User: The target is ADP-ribosylation/crystallin J1: MAGTAFGRLTSPPMTERRTESGTTTLWRPTGPEELALVEASGWTAWPPRLPEQPIFYPVLNEDYAVRIARDWNVPASGSGHVTRFEADTAFLARYPVRRAGGETILELWVPAEELTEFNRHIVGRIEVVREFHAPA

The starting nanobody, numbered sequentially along its chain, is: QVQLVESGGGLVQAGGSLRLSCAASGSIDTTLGMGWYRQAPGKQRELVATIFPKGTFDYADSVKGRFTISRDNAKNTVYLQMNSLKPEDTAVYYCRHFNDTEKYFDQYWGQGTQVTVSS

Modelled complex:
């Protein structure tokens, strides 16, 4: 249904509606390799998960994404980025909000096999809103 | 590949205590975010406790004051001390690593350890 409801790329961009009713803001901390793939998609889609990664984890709080990007991705990979994007709220209702910490450490668990459909419900572009780098 | 192995579960009477362990192998860095979740039969898996870099802790309301998460970096191990156990704490307990780095290193889960609290 989601592919039929969202349809081919003929649907108007949700950002033109200006109301933002019906969309939910999501964030995702990224390392450089995932970010490069998002860029290659034209900033419209998250890449497929690796075979050992059964779940895609967008998060509901910018501060949570910042903590991951700054405190985990930078030590691991030299840099960390926080992205932000909008997705259809009605579609997201199928994913219960999951707590990963305190009341502002919230995420969704999107099964890897559903990520292609999830991408069709992203409204507008995925944007980089924060960047962190290891000290020189 | 990275593995998380939970241990320390078992059968305990209400009011008792257990200490769960989550041993990490491979390249996992337990100084990054780690957590304990639990899943009772017929229920969704729920957060119990998390520990983040720099010693930040969070607990589910239902376990605050009774459970304590900690880590021993020398042993590459995270612990969950569970005191004042209640029958509603009965569940399979899973360890989670919150790693999502440049290579799609994703969160890892252990196989779980059963905790059964009898009244």
């Amino acid at each position: 249904m989601a592919g039929t409801a969202f349809g081919r790329l003929t649907s108007p961009p949700m950002t033109e509606r200006r109301t933002e009713s019906g969309t939910t803001t999501l964030w995702r901390p990224t390392g450089p390799e995932e970010l490069a793939l998002v860029e290659a998609s034209g900033w419209t889609a998250w890449p497929p998960r690796l075979p050992e990664q059964p779940i895609f984890y967008p998060v509901l709080n910018e501060d949570y994404a910042v903590r991951i990007a700054r405190d985990w991705n930078v030590p691991a990979s030299g840099s960390g980025h926080v992205t932000r994007f909008e997705a259809d709220t009605a579609f997201l209702a199928r994913y219960p909000v999951r707590r990963a910490g305190g009341e502002t450490i919230l995420e969704l668990w999107v099964p890897a096999e559903e990520l292609t459909e999830f991408n069709r419900h992203i409204v507008g572009r995925i944007e980089v809103v924060r960047e962190f780098h290891a000290p020189a | 590949q990275v593995q998380l192995v939970e241990s320390g579960g078992g059968l305990v009477q209400a009011g008792g205590s257990l200490r769960l362990s989550c041993a990490a192998s491979g390249s996992i860095d337990t100084t990054l975010g780690m957590g304990w979740y639990r899943q009772a039969p017929g229920k969704q898996r729920e957060l119990v406790a998390t520990i983040f870099p720099k010693g930040t802790f969070d607990y589910a309301d239902s376990v605050k004051g009774r459970f304590t998460i900690s880590r021993d970096n020398a042993k590459n191990t995270v612990y969950l001390q569970m005191n004042s156990l209640k029958p509603e704490d009965t569940a399979v307990y899973y360890c989670r690593h919150f790693n999502d780095t440049e290579k799609y290193f994703d969160q890892y889960w252990g196989q779980g350890t059963q905790v059964t609290v009898s009244s």

Expert: Every structure and binding effect discussed here is computed, and nothing is measured.

User: What do P53F, F105Y and Q107S do? In CDR2, Pro53 rests on target Trp72. In CDR3, Phe105 grazes target Gln53 and Gln107 lies against target Tyr57.

Expert: Predicted binding is much stronger, and this variant becomes the baseline. Tyr105 nestles among target Pro29, Tyr57 and Ile68, hydrogen-bonding to Tyr64 and, through its backbone, Arg28. Phe53 covers target Asp71 and Trp72, while Ser107 keeps the Tyr57 contact. A ring with a polar tip plausibly suits the partly hydrophobic site around position 105, but the three mutations share the credit.

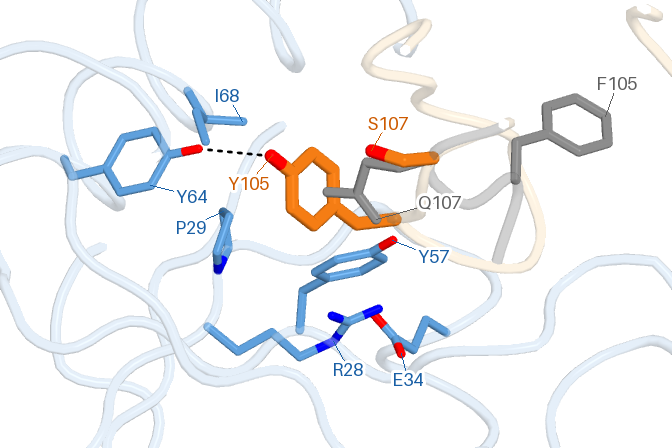
F105Y and Q107S overlaid near target Pro29, Tyr57, Tyr64 and Ile68, with old side chains gray, new ones orange and target residues blue. Here and below, any dashes link polar atoms that lie close in one sampled model; the text counts only contacts that most of the models share.

User: How about F52I and D58Y in CDR2? Phe52 touches target Ala100 and Ile105. Asp58 forms a salt bridge with target Arg99, contacts Gly101 and hydrogen-bonds to the Gly102 backbone.

Expert: The variant ranks far worse, with no reliable binding pose. Tyrosine cannot form that salt bridge, and isoleucine may fit the target loop less well than a flat ring.

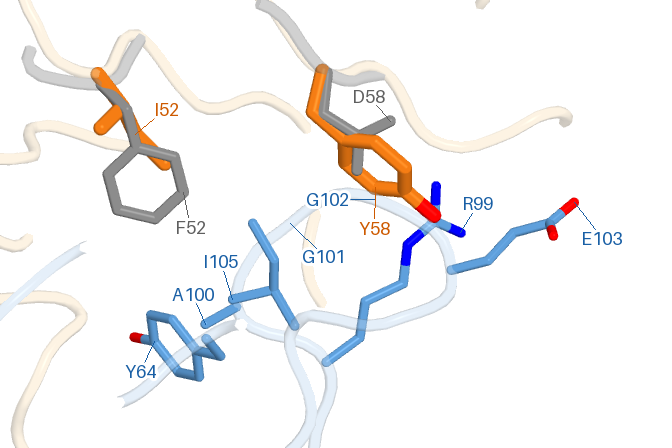
F52I and D58Y overlaid beside target Arg99, Ala100, Gly102 and Ile105.

User: And K54I with D106E? Lys54 in CDR2 pairs with target Asp71. Asp106 in CDR3 pairs with target Arg49 and touches Gln53 and Tyr57.

Expert: The modelled interaction gets weaker. Ile54 finds no lasting partner, and Glu106 keeps target Arg49 and Gln53 but leaves Tyr57. Either the lost charge pair or the longer acid could be responsible.

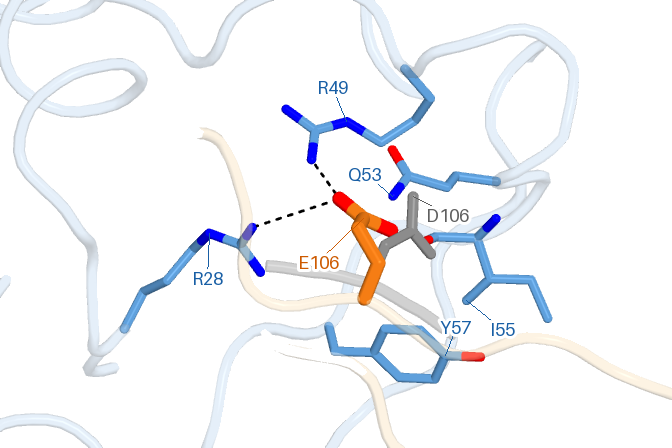
D106E with target Arg49, Gln53 and Tyr57.

User: What about T101R, Y105W and D106K in CDR3? Thr101 brushes target Gln53, Tyr105 sits among target Pro29, Tyr57, Tyr64 and Ile68, and Asp106 pairs with target Arg49.

Expert: These are predicted to destabilize the complex greatly, leaving its arrangement uncertain. Lysine probably repels target Arg49, and tryptophan is bulkier than tyrosine and lacks its hydroxyl.

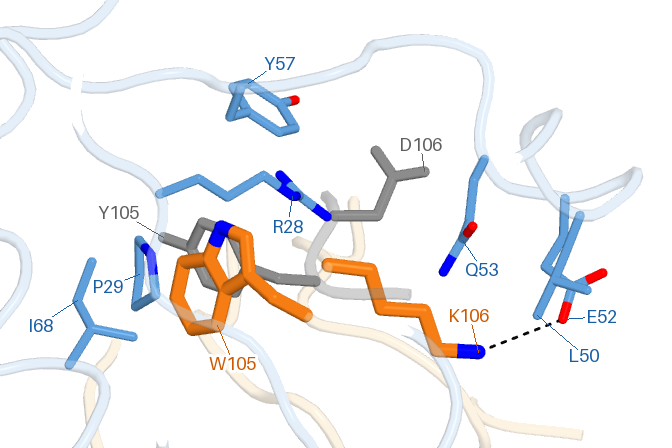
Y105W and D106K near target Arg28, Pro29, Tyr57 and Ile68.

User: Take F98K, D100Y and Y108D, also in CDR3. Phe98 leans on target Ala100, Asp100 on target Trp72, and Tyr108 skims target Glu52 and Gln53.

Expert: This is expected to be a weaker binder. Lys98 hydrogen-bonds to target Tyr64 and the Ala100 backbone, Tyr100 reaches target Gly31, Asn73, Ala76 and Ser77, and Asp108 has no steady contact. Binder Tyr37 loses its bond to the target Arg99 backbone. The new bonds may not repay the cost of shielding a charged lysine from water.

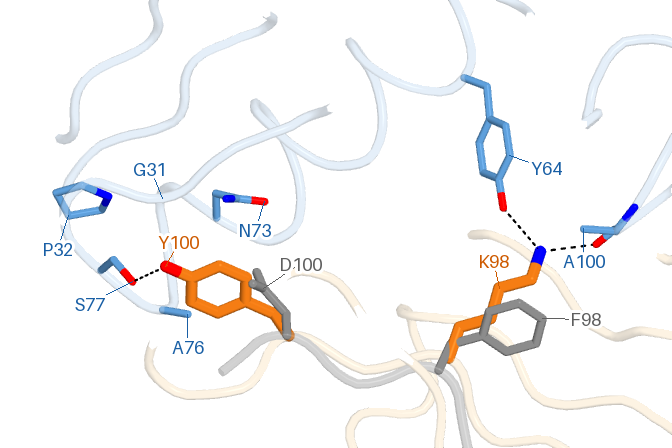
F98K and D100Y with target Tyr64, Asn73, Ser77 and Ala100.

User: What happens with F52L, R96F and Y108N? Phe52 contacts target Ala100 and Ile105, Arg96 in CDR3 touches target Tyr57 and pairs with Glu107, and Tyr108 lightly meets target Glu52 and Gln53.

Expert: Predicted binding is far weaker, and no dependable pose emerges. Removing the partner of target Glu107 is a plausible cause, though two aromatic rings are also replaced.

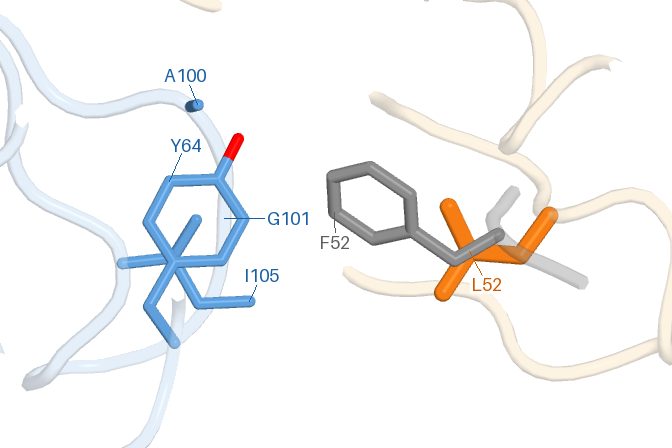
F52L overlaid near target Tyr64, Ala100 and Ile105.

User: And T30I, R96L and F98G? Thr30 in CDR1 grazes target Trp72, Arg96 pairs with target Glu107, and Phe98 rests on target Ala100.

Expert: The variant ranks much worse and has no convincing pose. Leucine cannot balance the target's acid, and glycine probably leaves a gap where the ring was.

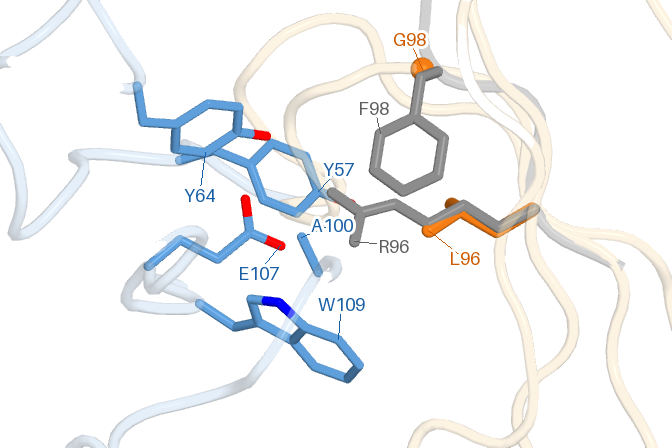
R96L and F98G overlaid near target Tyr57, Ala100 and Glu107.

User: How do D58Y, K103G and Y104S fare? Asp58 pairs with target Arg99. In CDR3, Lys103 touches target Glu33, and Tyr104 lies against target Arg49 and Leu50.

Expert: The modelled interaction gets much weaker, without a trustworthy pose. D58Y recurs from an earlier poor variant, which makes it a suspect, but it is not isolated here.

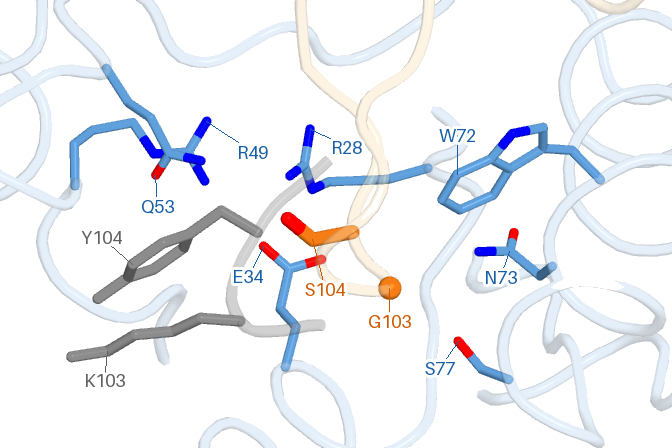
K103G and Y104S near target Glu34, Arg49 and Asn73.

User: What of T50I, F52I and D58N in CDR2? Thr50 brushes target Ala100 and Gly101, Phe52 contacts target Ala100 and Ile105, and Asp58 pairs with target Arg99.

Expert: A far weaker binder is expected, and its placement is unresolved. Asparagine keeps aspartate's shape but not its charge, so the charge may matter. The loss of Phe52 is an equally plausible cause.

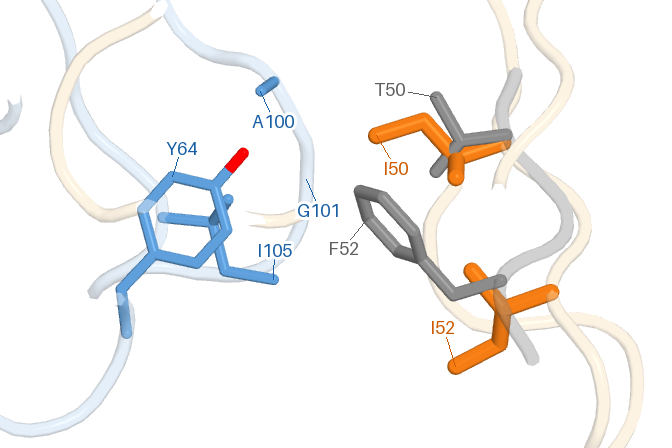
T50I and F52I overlaid near target Ala100, Gly101 and Ile105.

User: And T30N with K103G? Thr30 skims target Trp72, and Lys103 rests against target Glu33.

Expert: The pair is predicted to stabilize the complex and joins the baseline. Asn30 still only skims target Trp72, while Gly103 makes a backbone-to-backbone hydrogen bond with target Gly31. Glycine's flexibility may let CDR3 approach more closely, though T30N could contribute. The gain comes despite binder Asp58 losing its salt bridge to target Arg99.

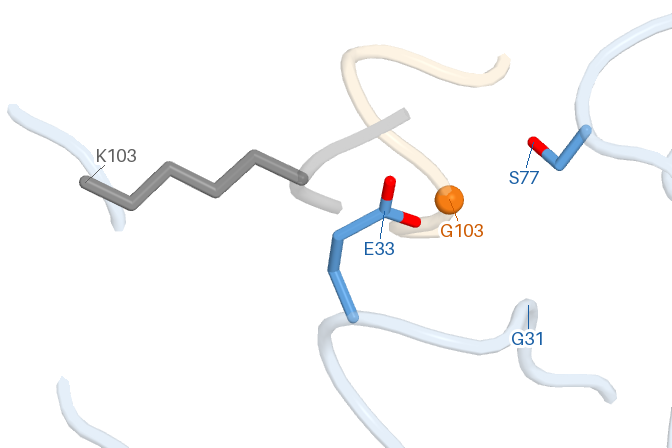
K103G overlaid near target Gly31, Glu33 and Ser77.

User: What about T50I and Y104A? Thr50 now touches target Ala100 and hydrogen-bonds to its backbone. Tyr104 spreads over target Glu34, Pro47, Arg49, Leu50 and Gln53.

Expert: Predicted binding is about the same, so the baseline stays. Both new side chains make only glancing contact, and binder Gly103 loses its bond to target Gly31, while binder Asp58 regains target Arg99. The large ring at 104 seems dispensable, although gains and losses may be cancelling.

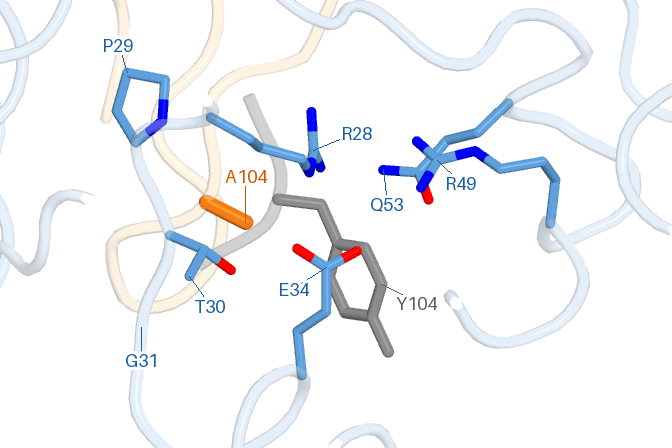
Y104A with target Gly31, Glu34, Arg49 and Gln53.

User: How about R96G and Y105T? Arg96 pairs with target Glu107. Tyr105 contacts target Pro29, Tyr57 and Ile68 and hydrogen-bonds to Arg28, Tyr64 and Glu107.

Expert: This ranks far worse, with no credible pose. Target Glu107 stands to lose both partners, and threonine is probably too short to fill the tyrosine's site.

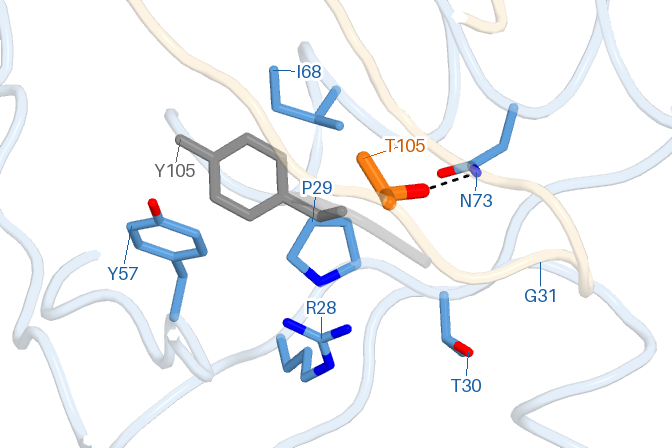
Y105T near target Arg28, Pro29, Tyr57 and Ile68.

User: And Y104S alone? Tyr104 lies across target Glu34, Pro47, Arg49, Leu50 and Gln53.

Expert: The modelled interaction gets stronger, and the mutation is carried forward. Ser104 hydrogen-bonds to target Glu34 and the Gly31 backbone. Binder Gly103 adds a backbone bond to target Asn73, and binder Phe53 settles onto target Asp71 and Trp72. A small hydroxyl side chain seems to suit this polar spot, offering bonds that alanine's methyl cannot. With K103G and Y104S both accepted, D58Y looks the likelier culprit in their earlier combination.

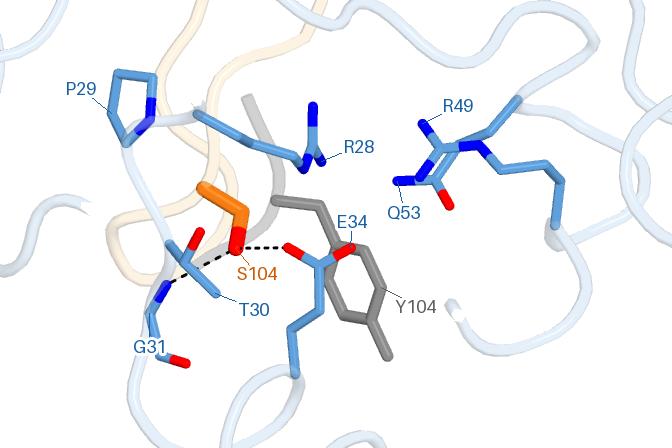
Y104S with target Gly31, Glu34 and Arg49.

User: What does R96G do by itself? Arg96 forms the salt bridge with target Glu107.

Expert: It is predicted to destabilize the complex severely, and no reliable pose remains. This isolates Arg96 as important. Its positive charge is the likely reason, since the variants with phenylalanine or leucine there also fare badly.

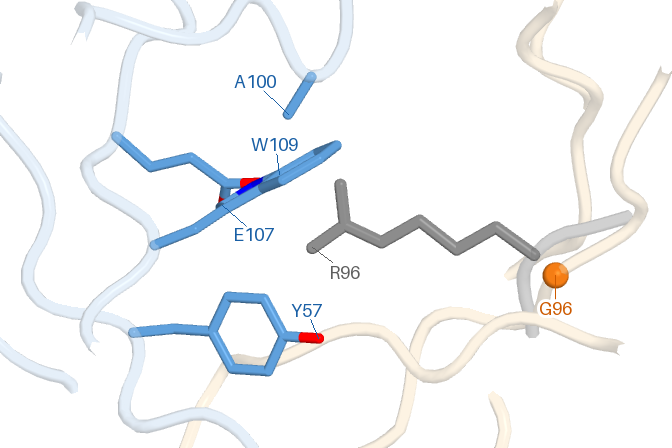
R96G overlaid near target Tyr57, Glu107 and Trp109.

User: And D100E with G103N? Asp100 touches target Trp72, and the Gly103 backbone bonds to target Gly31 and Asn73.

Expert: Predicted binding is weaker. Glu100 keeps target Trp72, and Asn103 keeps target Gly31 and adds hydrogen bonds to Glu33 and Ser77, but loses Asn73. In CDR2, Phe53 leaves target Asp71 and Trp72, and Thr56 loses its bond to target Arg67. The larger side chains may shift the binder enough to loosen CDR2.

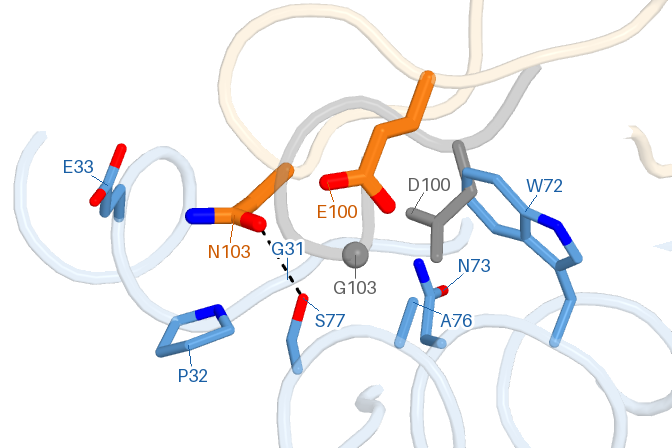
D100E and G103N with target Gly31, Glu33, Trp72 and Ser77.

User: What about S107R? Ser107 sits against target Tyr57.

Expert: The variant ranks much worse, and its pose is uncertain. Glutamine and serine both fit here, so arginine's extra length or positive charge may be the problem.

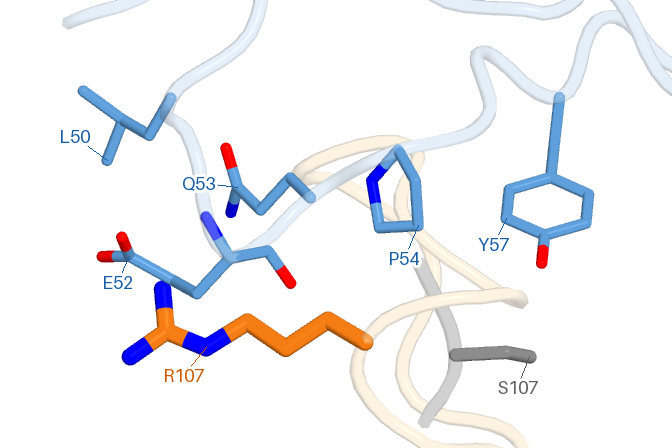
S107R overlaid near target Glu52, Gln53 and Tyr57.

User: Which design is best overall, and what does this target want?

Expert: The best carries T30N, P53F, K103G, Y104S, F105Y and Q107S, and is expected to be a far stronger binder than the start: QVQLVESGGGLVQAGGSLRLSCAASGSIDNTLGMGWYRQAPGKQRELVATIFFKGTFDYADSVKGRFTISRDNAKNTVYLQMNSLKPEDTAVYYCRHFNDTEGSYDSYWGQGTQVTVSS

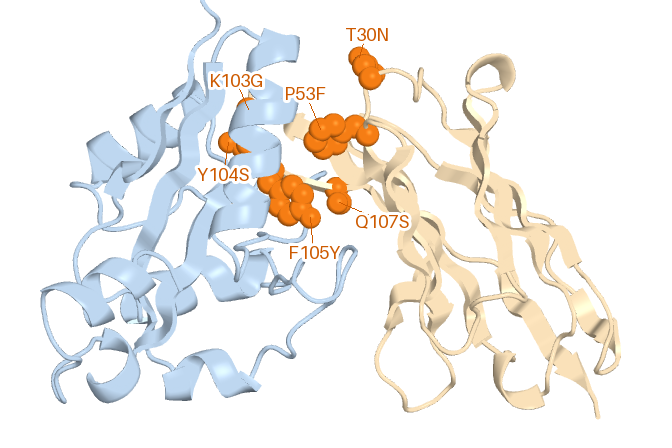
The whole final complex, with the target pale blue, the binder pale orange and side chains that differ from the start as orange spheres.

In CDR3, the predictions favor Arg96 against target Glu107 and Tyr105 among target Pro29, Tyr57, Tyr64 and Ile68. They also favor small residues nearby: Gly103 and Ser104 to hydrogen-bond with target Gly31, Glu34 and Asn73, and Ser107 against target Tyr57.

With less certainty, because these positions only change alongside others, they favor aspartates at 58 and 106 facing target Arg99 and Arg49, Lys54 near target Asp71, and phenylalanines at 52 and 98 on target Ala100 and at 53 on target Trp72. The unchanged framework residues Tyr37, Arg45, Leu47 and Trp109 support the interface as well.

The predictions argue most clearly against removing Arg96 or placing arginine at 107. They also discourage giving up those aspartates and aromatic rings, or adding bulk at 103 and 104 merely to make more contacts.